The surface covered by this minibinder lay mainly along a short helix and the loop leading into it on sirohydrochlorin chelatase from Corynebacterium. Every structure described here was computed, and every outcome is a calculated assessment of the modelled interface, not a measurement.

Target sequence: MARPIICFAHGSRHPHADQAVQEIADAVRQGSGAGAYPAYLDFNPRTLTNVAHLLRADGYDEATVVPLLFTDAFHMRHDVPAAIDEAEAATGITLHLAKGLGTGETMVRVASDHIRNYLQPQHTKIALFNVGKPVPDFAQRLAAATTAREARSFSLNDRDELLAYADPADTLVVPLFVCPGVLWDQLCERMPSGLARAPHLGAAVAPAVIAQAQH

Starting binder: MSVYSGSYEEWMEFILRFLEKMKENPDDPEQNEESLKAIISILASMIKYSKEDDDDDEDEEEEEE

Structure prediction before any mutation:
């Protein structure tokens, strides 16, 4: 039997974040044929431990955990392994930690395919927004994979620079987010009318989740 | 519940599922212990995440570093 896949998000109090992660899990199930389930590191009672309890009750002895994270940040090195240890100790399940989504070749394809649905002919620039460290090489690869002439990476501390760079006449603003987020909503409130923006990636990341779970 | 994104009803249904397993299998102490652990873990999580906190975005920022 195919090992279940846990789509492991950080969690958020945003009212639509959980639906987005559920839609990711549904797409992973459809694309892989394996069971796929959301879990959250924080901010949601669907903890990794609680999902592990549910899987054990359904007769599973093991699962693959795919973090829905783009960088190898503090959470990937510390909090994710700690949550795995806790869930294994509490339930006896074996959890196999996969790599996160990352910013490699698969995610360039996933994100560029997503962006093409929102990139209009006048959009020569992409402003990529993410929380955490900037990802300028990833942004350059997105421009190369689309009809945009350039792309620039902006993080949380670069919001003023993003708003100065982005022009309603030629720029698409793209969130590097798997789900809706409060920080993205706050940035959107500051954007001028007419500045185009893409939605969060959502279920478009499912091929990247499957690739990591099969790795 | 007002602040966590999962359905309150969904989690109550999971708790009920574990309670029904215990009721239907009263002579299986190992399974009943596992079910009780699951119920306690779910209830503790529901209590923990029922509170509001304006600092949620800072935790997301640390995730990306």
């Amino acid at each position: 039997m195919a090992r279940p896949i846990i789509c492991f998000a950080h969690g958020s109090r945003h009212p639509h974040a959980d639906q987005a992660v559920q839609e990711i899990a549904d797409a992973v199930r459809q694309g892989s044929g394996a069971g796929a389930y959301p879990a959250y590191l924080d901010f949601n009672p669907r903890t990794l431990t609680n999902v592990a309890h549910l899987l054990r009750a359904d007769g599973y002895d093991e699962a693959t955990v795919v973090p829905l994270l783009f960088t190898d940040a503090f959470h990937m090195r510390h909090d994710v392994p700690a949550a795995i240890d806790e869930a294994e100790a509490a339930t006896g399940i074996t959890l196999h930690l996969a790599k996160g989504l990352g910013t490699g070749e698969t995610m360039v394809r996933v994100a560029s395919d997503h962006i093409r649905n929102y990139l209009q002919p006048q959009h020569t620039k992409i402003a990529l927004f993410n929380v955490g460290k900037p990802v300028p090489d990833f942004a350059q690869r997105l421009a190369a994979a689309t009809t945009a002439r350039e792309a620039r990476s902006f993080s949380l501390n670069d919001r003023d620079e993003l708003l100065a760079y982005a022009d309603p006449a030629d720029t698409l603003v793209v969130p590097l987010f798997v789900c809706p987020g409060v920080l993205w909503d706050q940035l959107c409130e500051r954007m001028p009318s007419g500045l185009a923006r893409a939605p969060h990636l959502g279920a478009a990341v499912a091929p990247a989740v499957i690739a990591q779970a099969q790795h | 519940m007002s602040v966590y994104s999962g359905s309150y009803e969904e989690w109550m249904e999971f708790i009920l599922r574990f309670l029904e397993k215990m009721k239907e299998n009263p002579d299986d102490p190992e399974q009943n212990e596992e079910s009780l652990k699951a119920i306690i873990s779910i209830l503790a999580s529901m209590i923990k995440y029922s509170k509001e906190d304006d600092d949620d975005d800072e935790d997301e920022e640390e995730e990306e570093e």

The binder had two helices and a long acidic tail. On its first helix, W11 rested against the target's P45, R46, N50 and L54, while F14 and F18 also met L54. On its second, S41 and S45 hydrogen-bonded to the target's N50, and Y49 lay along target residues D42 to P45. Each mutant was built from and compared with the baseline, meaning the best design so far. All replacements were in the binder.

In terms of binding the target, S41Y with D59Y and E64T presumably made the binder far inferior to the baseline. On the second helix, tyrosine gave up serine's hydrogen bond to the target's N50, instead touching T49 and N50 and bonding to E86. In the tail, position 59 lost a backbone hydrogen bond to the target's H10, and position 64 lost its faint contacts. Binder K21 and I42 also lost their hold, so the bulky ring at 41 may have disturbed the helices' fit.

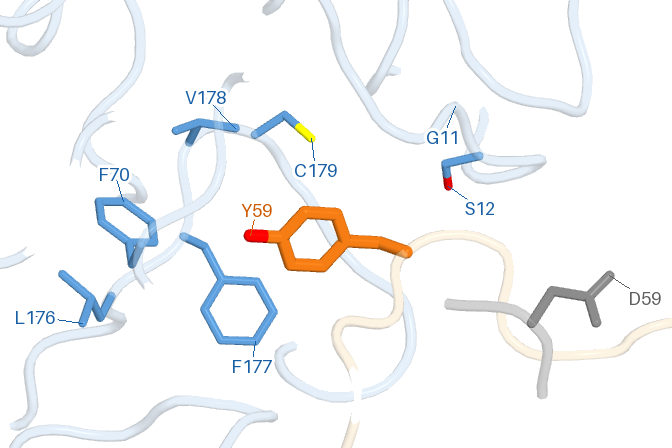
D59Y near target S12, F70 and F177, with the old binder overlaid on the new pose, the old side chain gray, the new one orange and target residues blue. Only one of the repeated predictions is pictured each time, with dashes for its possible hydrogen bonds; the description keeps to bonds found in a majority of the models.

The affinity of the S45H, D56M mutant probably sank far below the baseline. Histidine still touched the target's P45 but no longer hydrogen-bonded to N50, and the binder moved, rearranging its first-helix contacts. Tail position 56 only grazed the target's R13 before and after, which made the loss of the small, bonded serine the likelier cause.

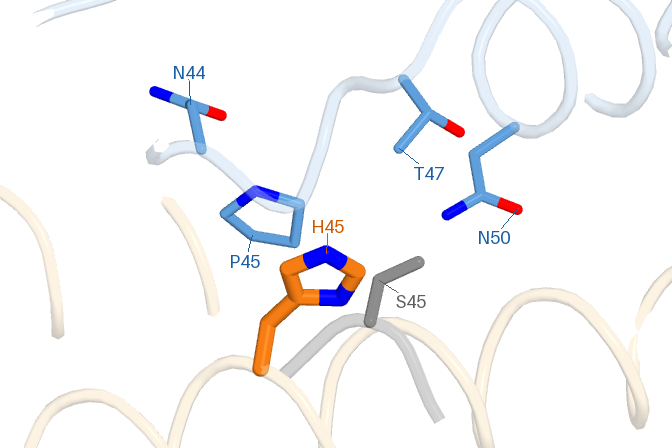
S45H with target N44, P45, T47 and N50.

F14H, E24D and E34Q together were predicted to be favorable for binding, and this mutant became the baseline. Histidine kept phenylalanine's contact with the target's L54, position 24 stayed off the interface, and position 34 traded a light touch on the target's R56 for one on H53. The binder also settled differently. These contacts did not explain the gain or single out a replacement.

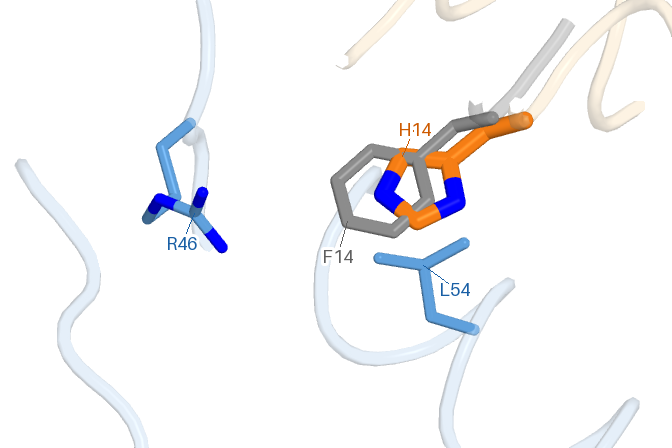
F14H with target R46 and L54.

The E52R, E62D mutant was expected to bind about as well as the baseline, so it was not kept. Just past the second helix, E52 had formed a salt bridge with the target's R13 while sitting near the like-charged D42. Arginine reversed that, pairing with D42 and sitting near R13, so one attraction and one repulsion apparently replaced another such pair. Tail position 62 lost its contact with the target's H75.

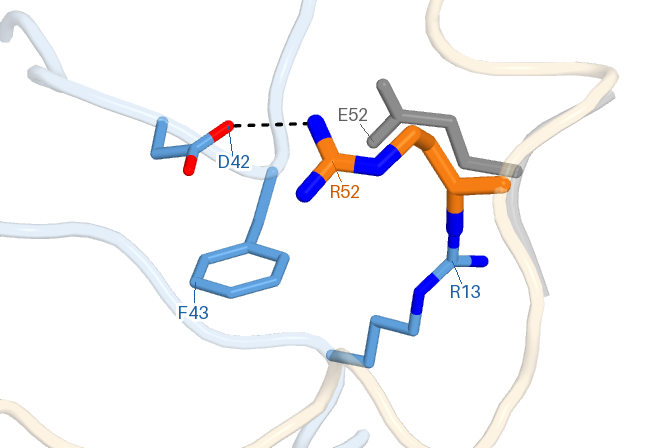
E52R with target R13, D42 and F43.

E52R with E63P and E64Q amounted to no real predicted change from the baseline. The binder shifted, and this time R52 made no lasting contact. Position 63 remained marginal, while Q64 lost glutamate's salt bridge to the target's K133. Giving up both charge pairs at little apparent cost suggested that neither was an anchor.

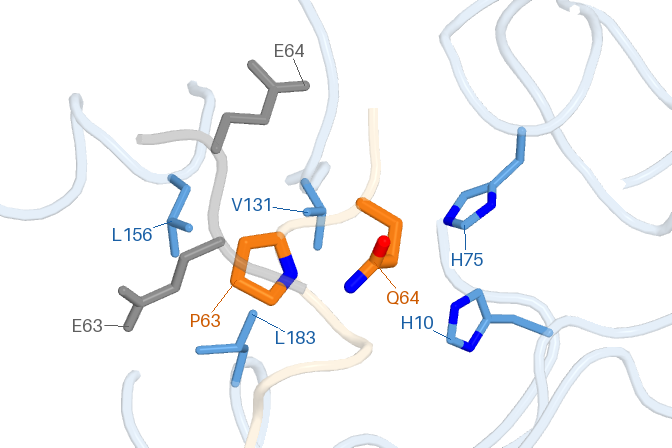
E64Q and E63P near target H10, H75, V131 and L156, with the old binder overlaid on the new pose.

According to the prediction, the K37S, E60L, E64R mutant bound much like the baseline. Position 37, on the second helix, still only brushed the target's H53, and L60 found no partner. The salt bridge from position 64 to the target's K133 disappeared again, but as the binder moved, its E65 gained hydrogen bonds to the backbone of target F70 and T71. The tail seemed able to exchange one foothold for another.

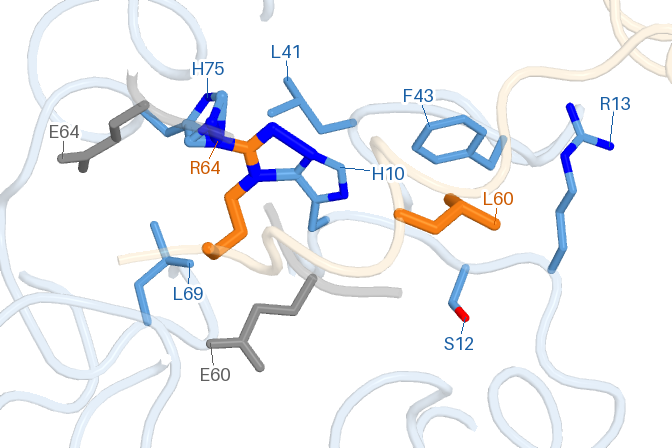
E64R and E60L near target H10, R13, L69 and H75, with the old binder overlaid on the new pose.

F18I with D56E and E60K presumably left the binder far inferior to the baseline at binding the target. The first-helix phenylalanine had covered the target's H53, L54 and A57, whereas isoleucine only just reached L54, and the binder changed position. Both tail sites were at most marginal before and after. The likeliest reading was that a shorter, branched side chain could not span the patch that the ring had covered.

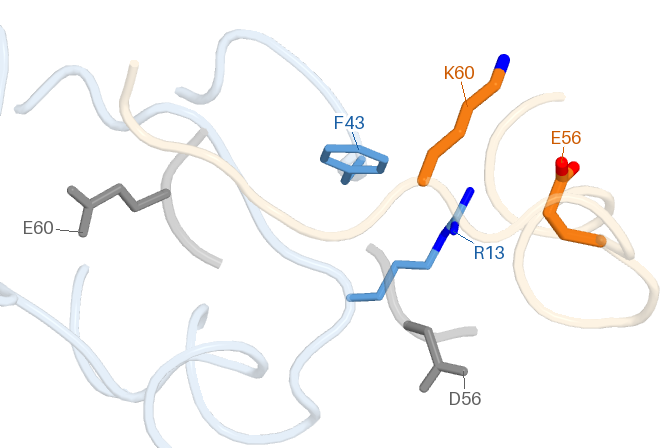
E60K and D56E near target R13 and F43, with the old binder overlaid on the new pose.

With I42L, E60D and E63V, affinity probably fell below the baseline. Leucine on the second helix touched the target's N50 just as isoleucine had, and the tail sites stayed peripheral. However, binder W11 lost contact with the target's L54, hinting that the shape of residue 42 influenced how its neighbors sat.

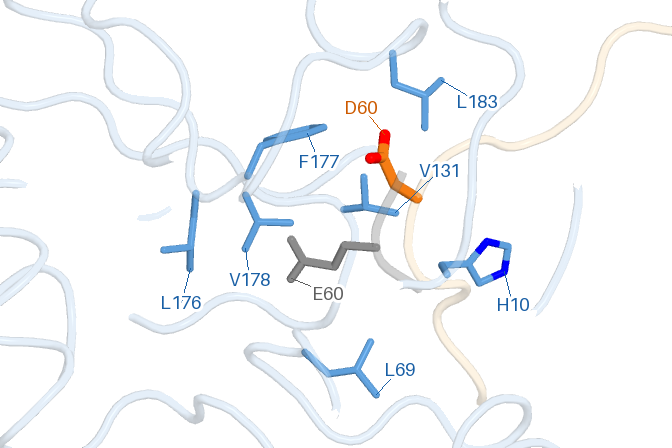
E60D with target H10, L69, V131 and L183.

D55N, E58A and E63K were together roughly neutral for predicted binding. Position 55 stayed free, position 58 went from the target's L183 to R13, and K63 lost a faint touch on the target's H75, which binder E64 now contacted. Removing this much negative charge from the tail apparently mattered little.

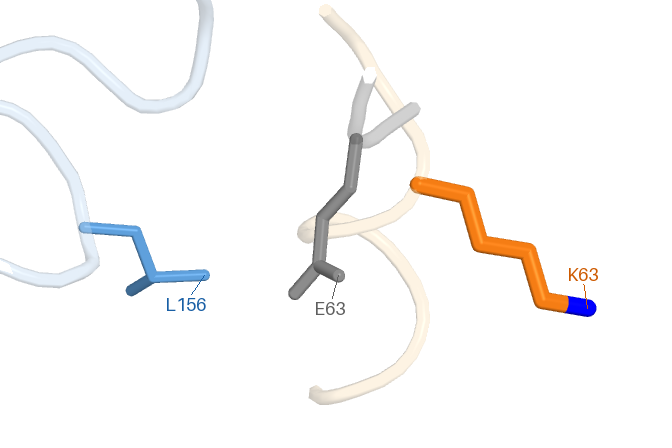
E63K with target L156.

The I42H, D57L mutant was expected to bind less tightly than the baseline. Histidine kept the contact with the target's N50, added a hydrogen bond to it and reached L54, while tail position 57 remained unengaged. As with I42L, binder W11 came away from the target's L54. An extra hydrogen bond did not guarantee a better design, perhaps because isoleucine fitted this spot more neatly.

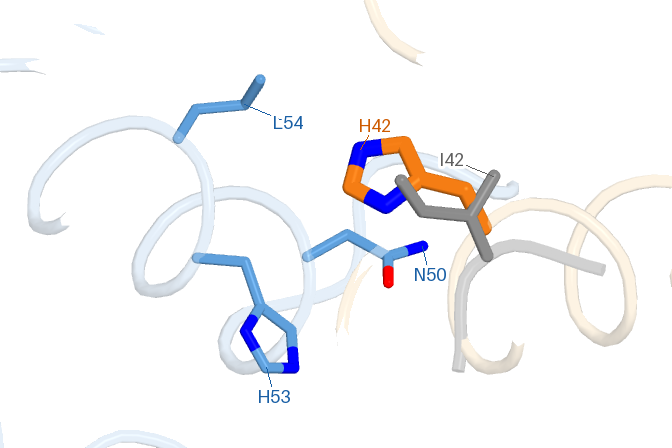
I42H with target N50, H53 and L54.

V3L, W11R and K37D together marked a large predicted regression from the baseline. Arginine at 11 kept the target's P45 and R46 but lost N50 and L54, and it put a positive charge beside R46. Near the N-terminus, L3 lost valine's contact with the target's P15, position 37 still skimmed H53, and the binder shifted. Repulsion from the target's R46 was a plausible contributor, though not isolated.

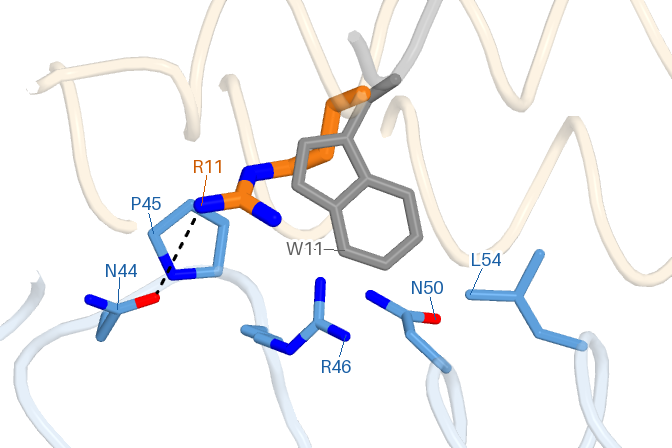
W11R with target N44, P45, R46, N50 and L54.

According to the prediction, the W11M, E65Y mutant bound better than the baseline, and it became the new one. Like arginine, methionine touched only the target's P45 and R46, but it carried no charge. Binder S7 gained hydrogen bonds to the target's D18 and N44 and a contact with P45, although binder F18 left the target's H53. Terminal position 65 had no lasting contact either way. The slimmer methionine may have let the start of the first helix settle closer. It also showed that losing the contact between position 11 and the target's L54 could not alone account for the earlier setbacks.

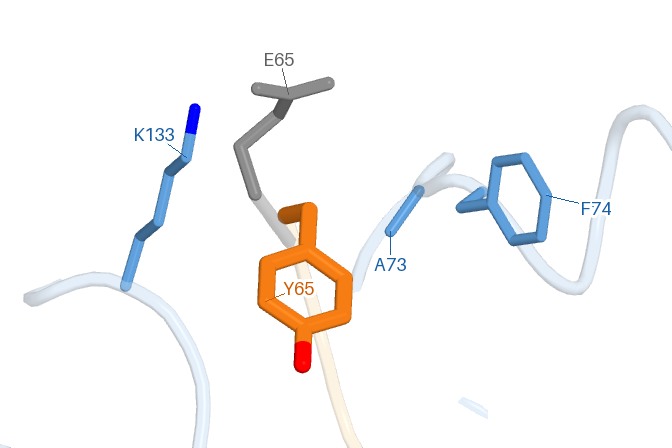
E65Y near target A73, F74 and K133, with the old binder overlaid on the new pose.

For target binding, Y8L with S41L and Y65F presumably made the binder much inferior to the baseline. Leucine at 8, on the first helix, only grazed the target's P45, where tyrosine had rested. Leucine at 41 touched the target's T49 but could not hydrogen-bond to N50. Binder S7 slipped from the target's N44 and P45 toward R46, and F65 merely brushed H75. Either leucine could have been responsible.

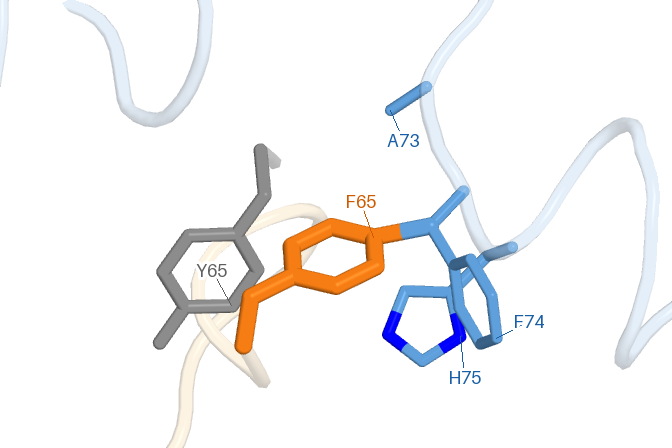
Y65F near target A73, F74 and H75, with the old binder overlaid on the new pose.

The affinity of the S41V, E61M mutant probably dropped far below the baseline. Valine met the target's H53 instead of bonding to N50, and the binder moved, while tail position 61 lost only a faint touch on V131. Tyrosine, leucine and valine at 41 had each removed the same bond in a mutant that fared much worse, which pointed to a need for serine's small size and hydroxyl.

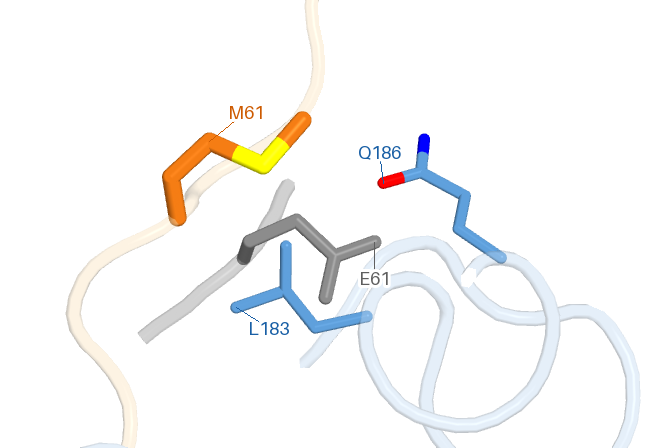
E61M near target L183 and Q186, with the old binder overlaid on the new pose.

E62K with E64V was predicted to be about neutral for binding. Position 62 stayed unengaged. In this baseline, E64 had hydrogen-bonded to the target's T71 and touched G132, whereas valine only grazed L156 in the repositioned complex. Again a tail contact looked dispensable.

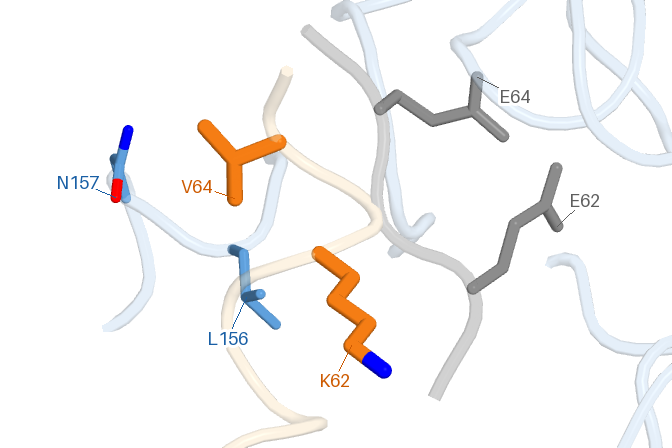
E64V and E62K near target L156 and N157, with the old binder overlaid on the new pose.

The E52Q, E58D mutant was expected to bind about as tightly as the baseline. Glutamine removed both the salt bridge to the target's R13 and the like-charge encounter with D42, which may have cancelled out. The shorter aspartate at 58 left the target's L183 and brushed R13, while binder E63 picked up the target's H10.

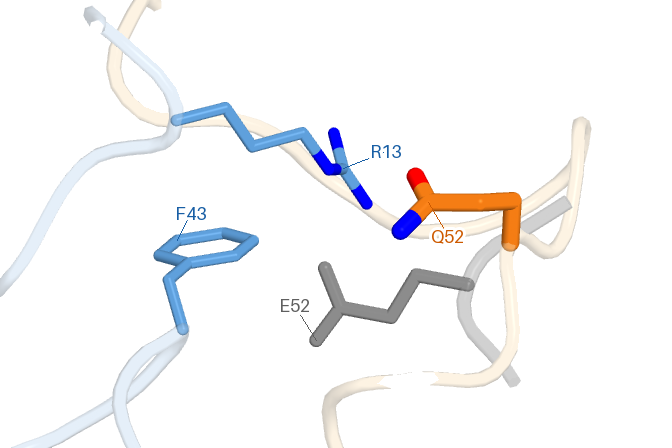
E52Q with target R13 and F43.

A38I, E58D and Y65Q together brought no clear predicted change from the baseline. Isoleucine on the second helix touched the target's H53 as alanine had, so there seemed to be room for more bulk but no evident reward. Position 58 again left the target's L183, and Q65 only skimmed L69.

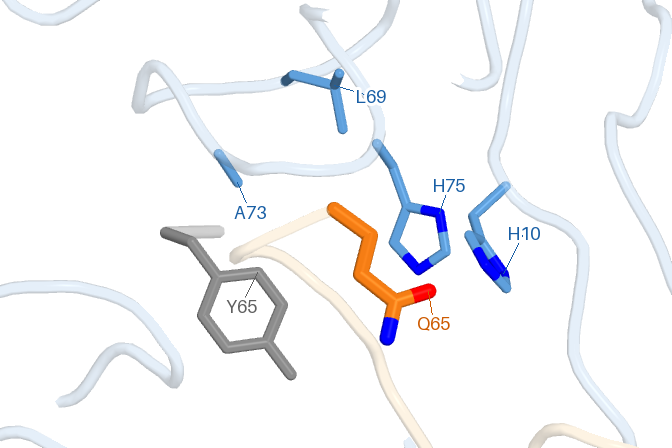
Y65Q near target H10, L69, A73 and H75, with the old binder overlaid on the new pose.

According to the prediction, the G6P, Y65Q mutant bound much as the baseline did. At the start of the first helix, where proline is often tolerated, it met the target's D18, Q19 and Q22, which glycine had not. Binder S7 gained bonds to the target's D18 and Q22 and a contact with R46, but lost N44 and P45, possibly offsetting the gains. Q65 lightly touched the target's V131 and G132.

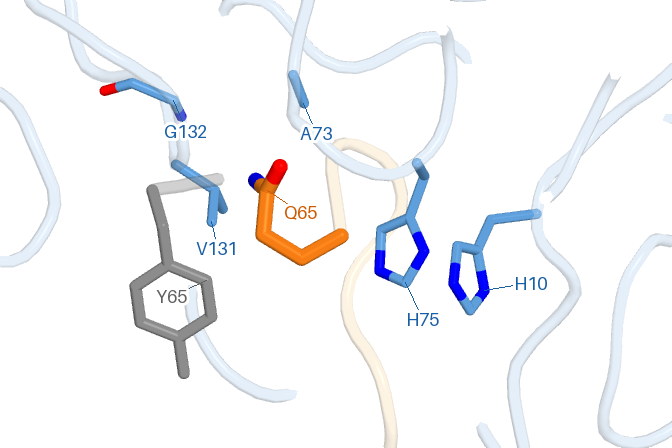
Y65Q near target H75, V131 and G132, with the old binder overlaid on the new pose.

The best design overall was therefore the W11M, E65Y mutant, which also carried F14H, E24D and E34Q. It was predicted to bind better than the starting binder, and its interface was modelled with confidence.

Final binder: MSVYSGSYEEMMEHILRFLEKMKDNPDDPEQNEQSLKAIISILASMIKYSKEDDDDDEDEEEEEY

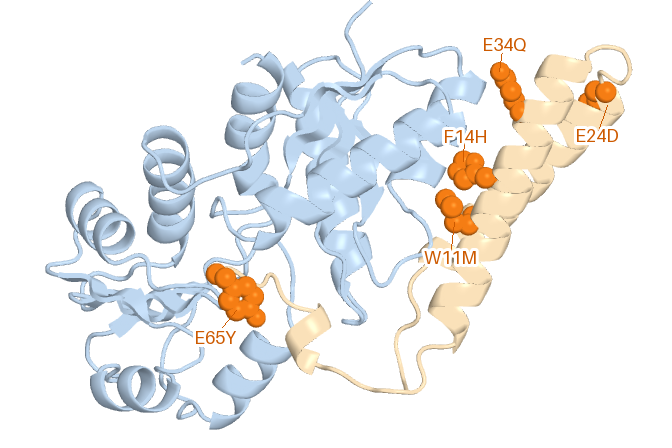
The whole final complex, with the target pale blue, the binder pale orange and side chains that differ from the start shown as orange spheres.

The predictions favored a binder whose helices closely fitted the target's stretch from D42 to A57, though replacements always came in groups, so individual roles remained inferences. The target's N50 was best served by small hydrogen-bonding serines at binder positions 41 and 45, with isoleucine at 42. Its L54 and A57 suited phenylalanine at 18, with histidine accepted at 14. Around its P45 and R46, the favored arrangement was uncharged methionine at 11, tyrosine at 8, and serine at 7 bonding to target D18 and N44. Binder E10 paired with the target's R46, K21 bonded to the backbone of its A57, and Y49 covered its D42 to P45, but these were never varied.

The predictions argued against larger or nonpolar side chains at 41, bulk at 45, leucine or histidine at 42, loss of the ring at 18 or perhaps 8, and a positive charge at 11. Position 52 and much of the acidic tail accepted varied replacements with little predicted effect, so the helices appeared to carry the interface.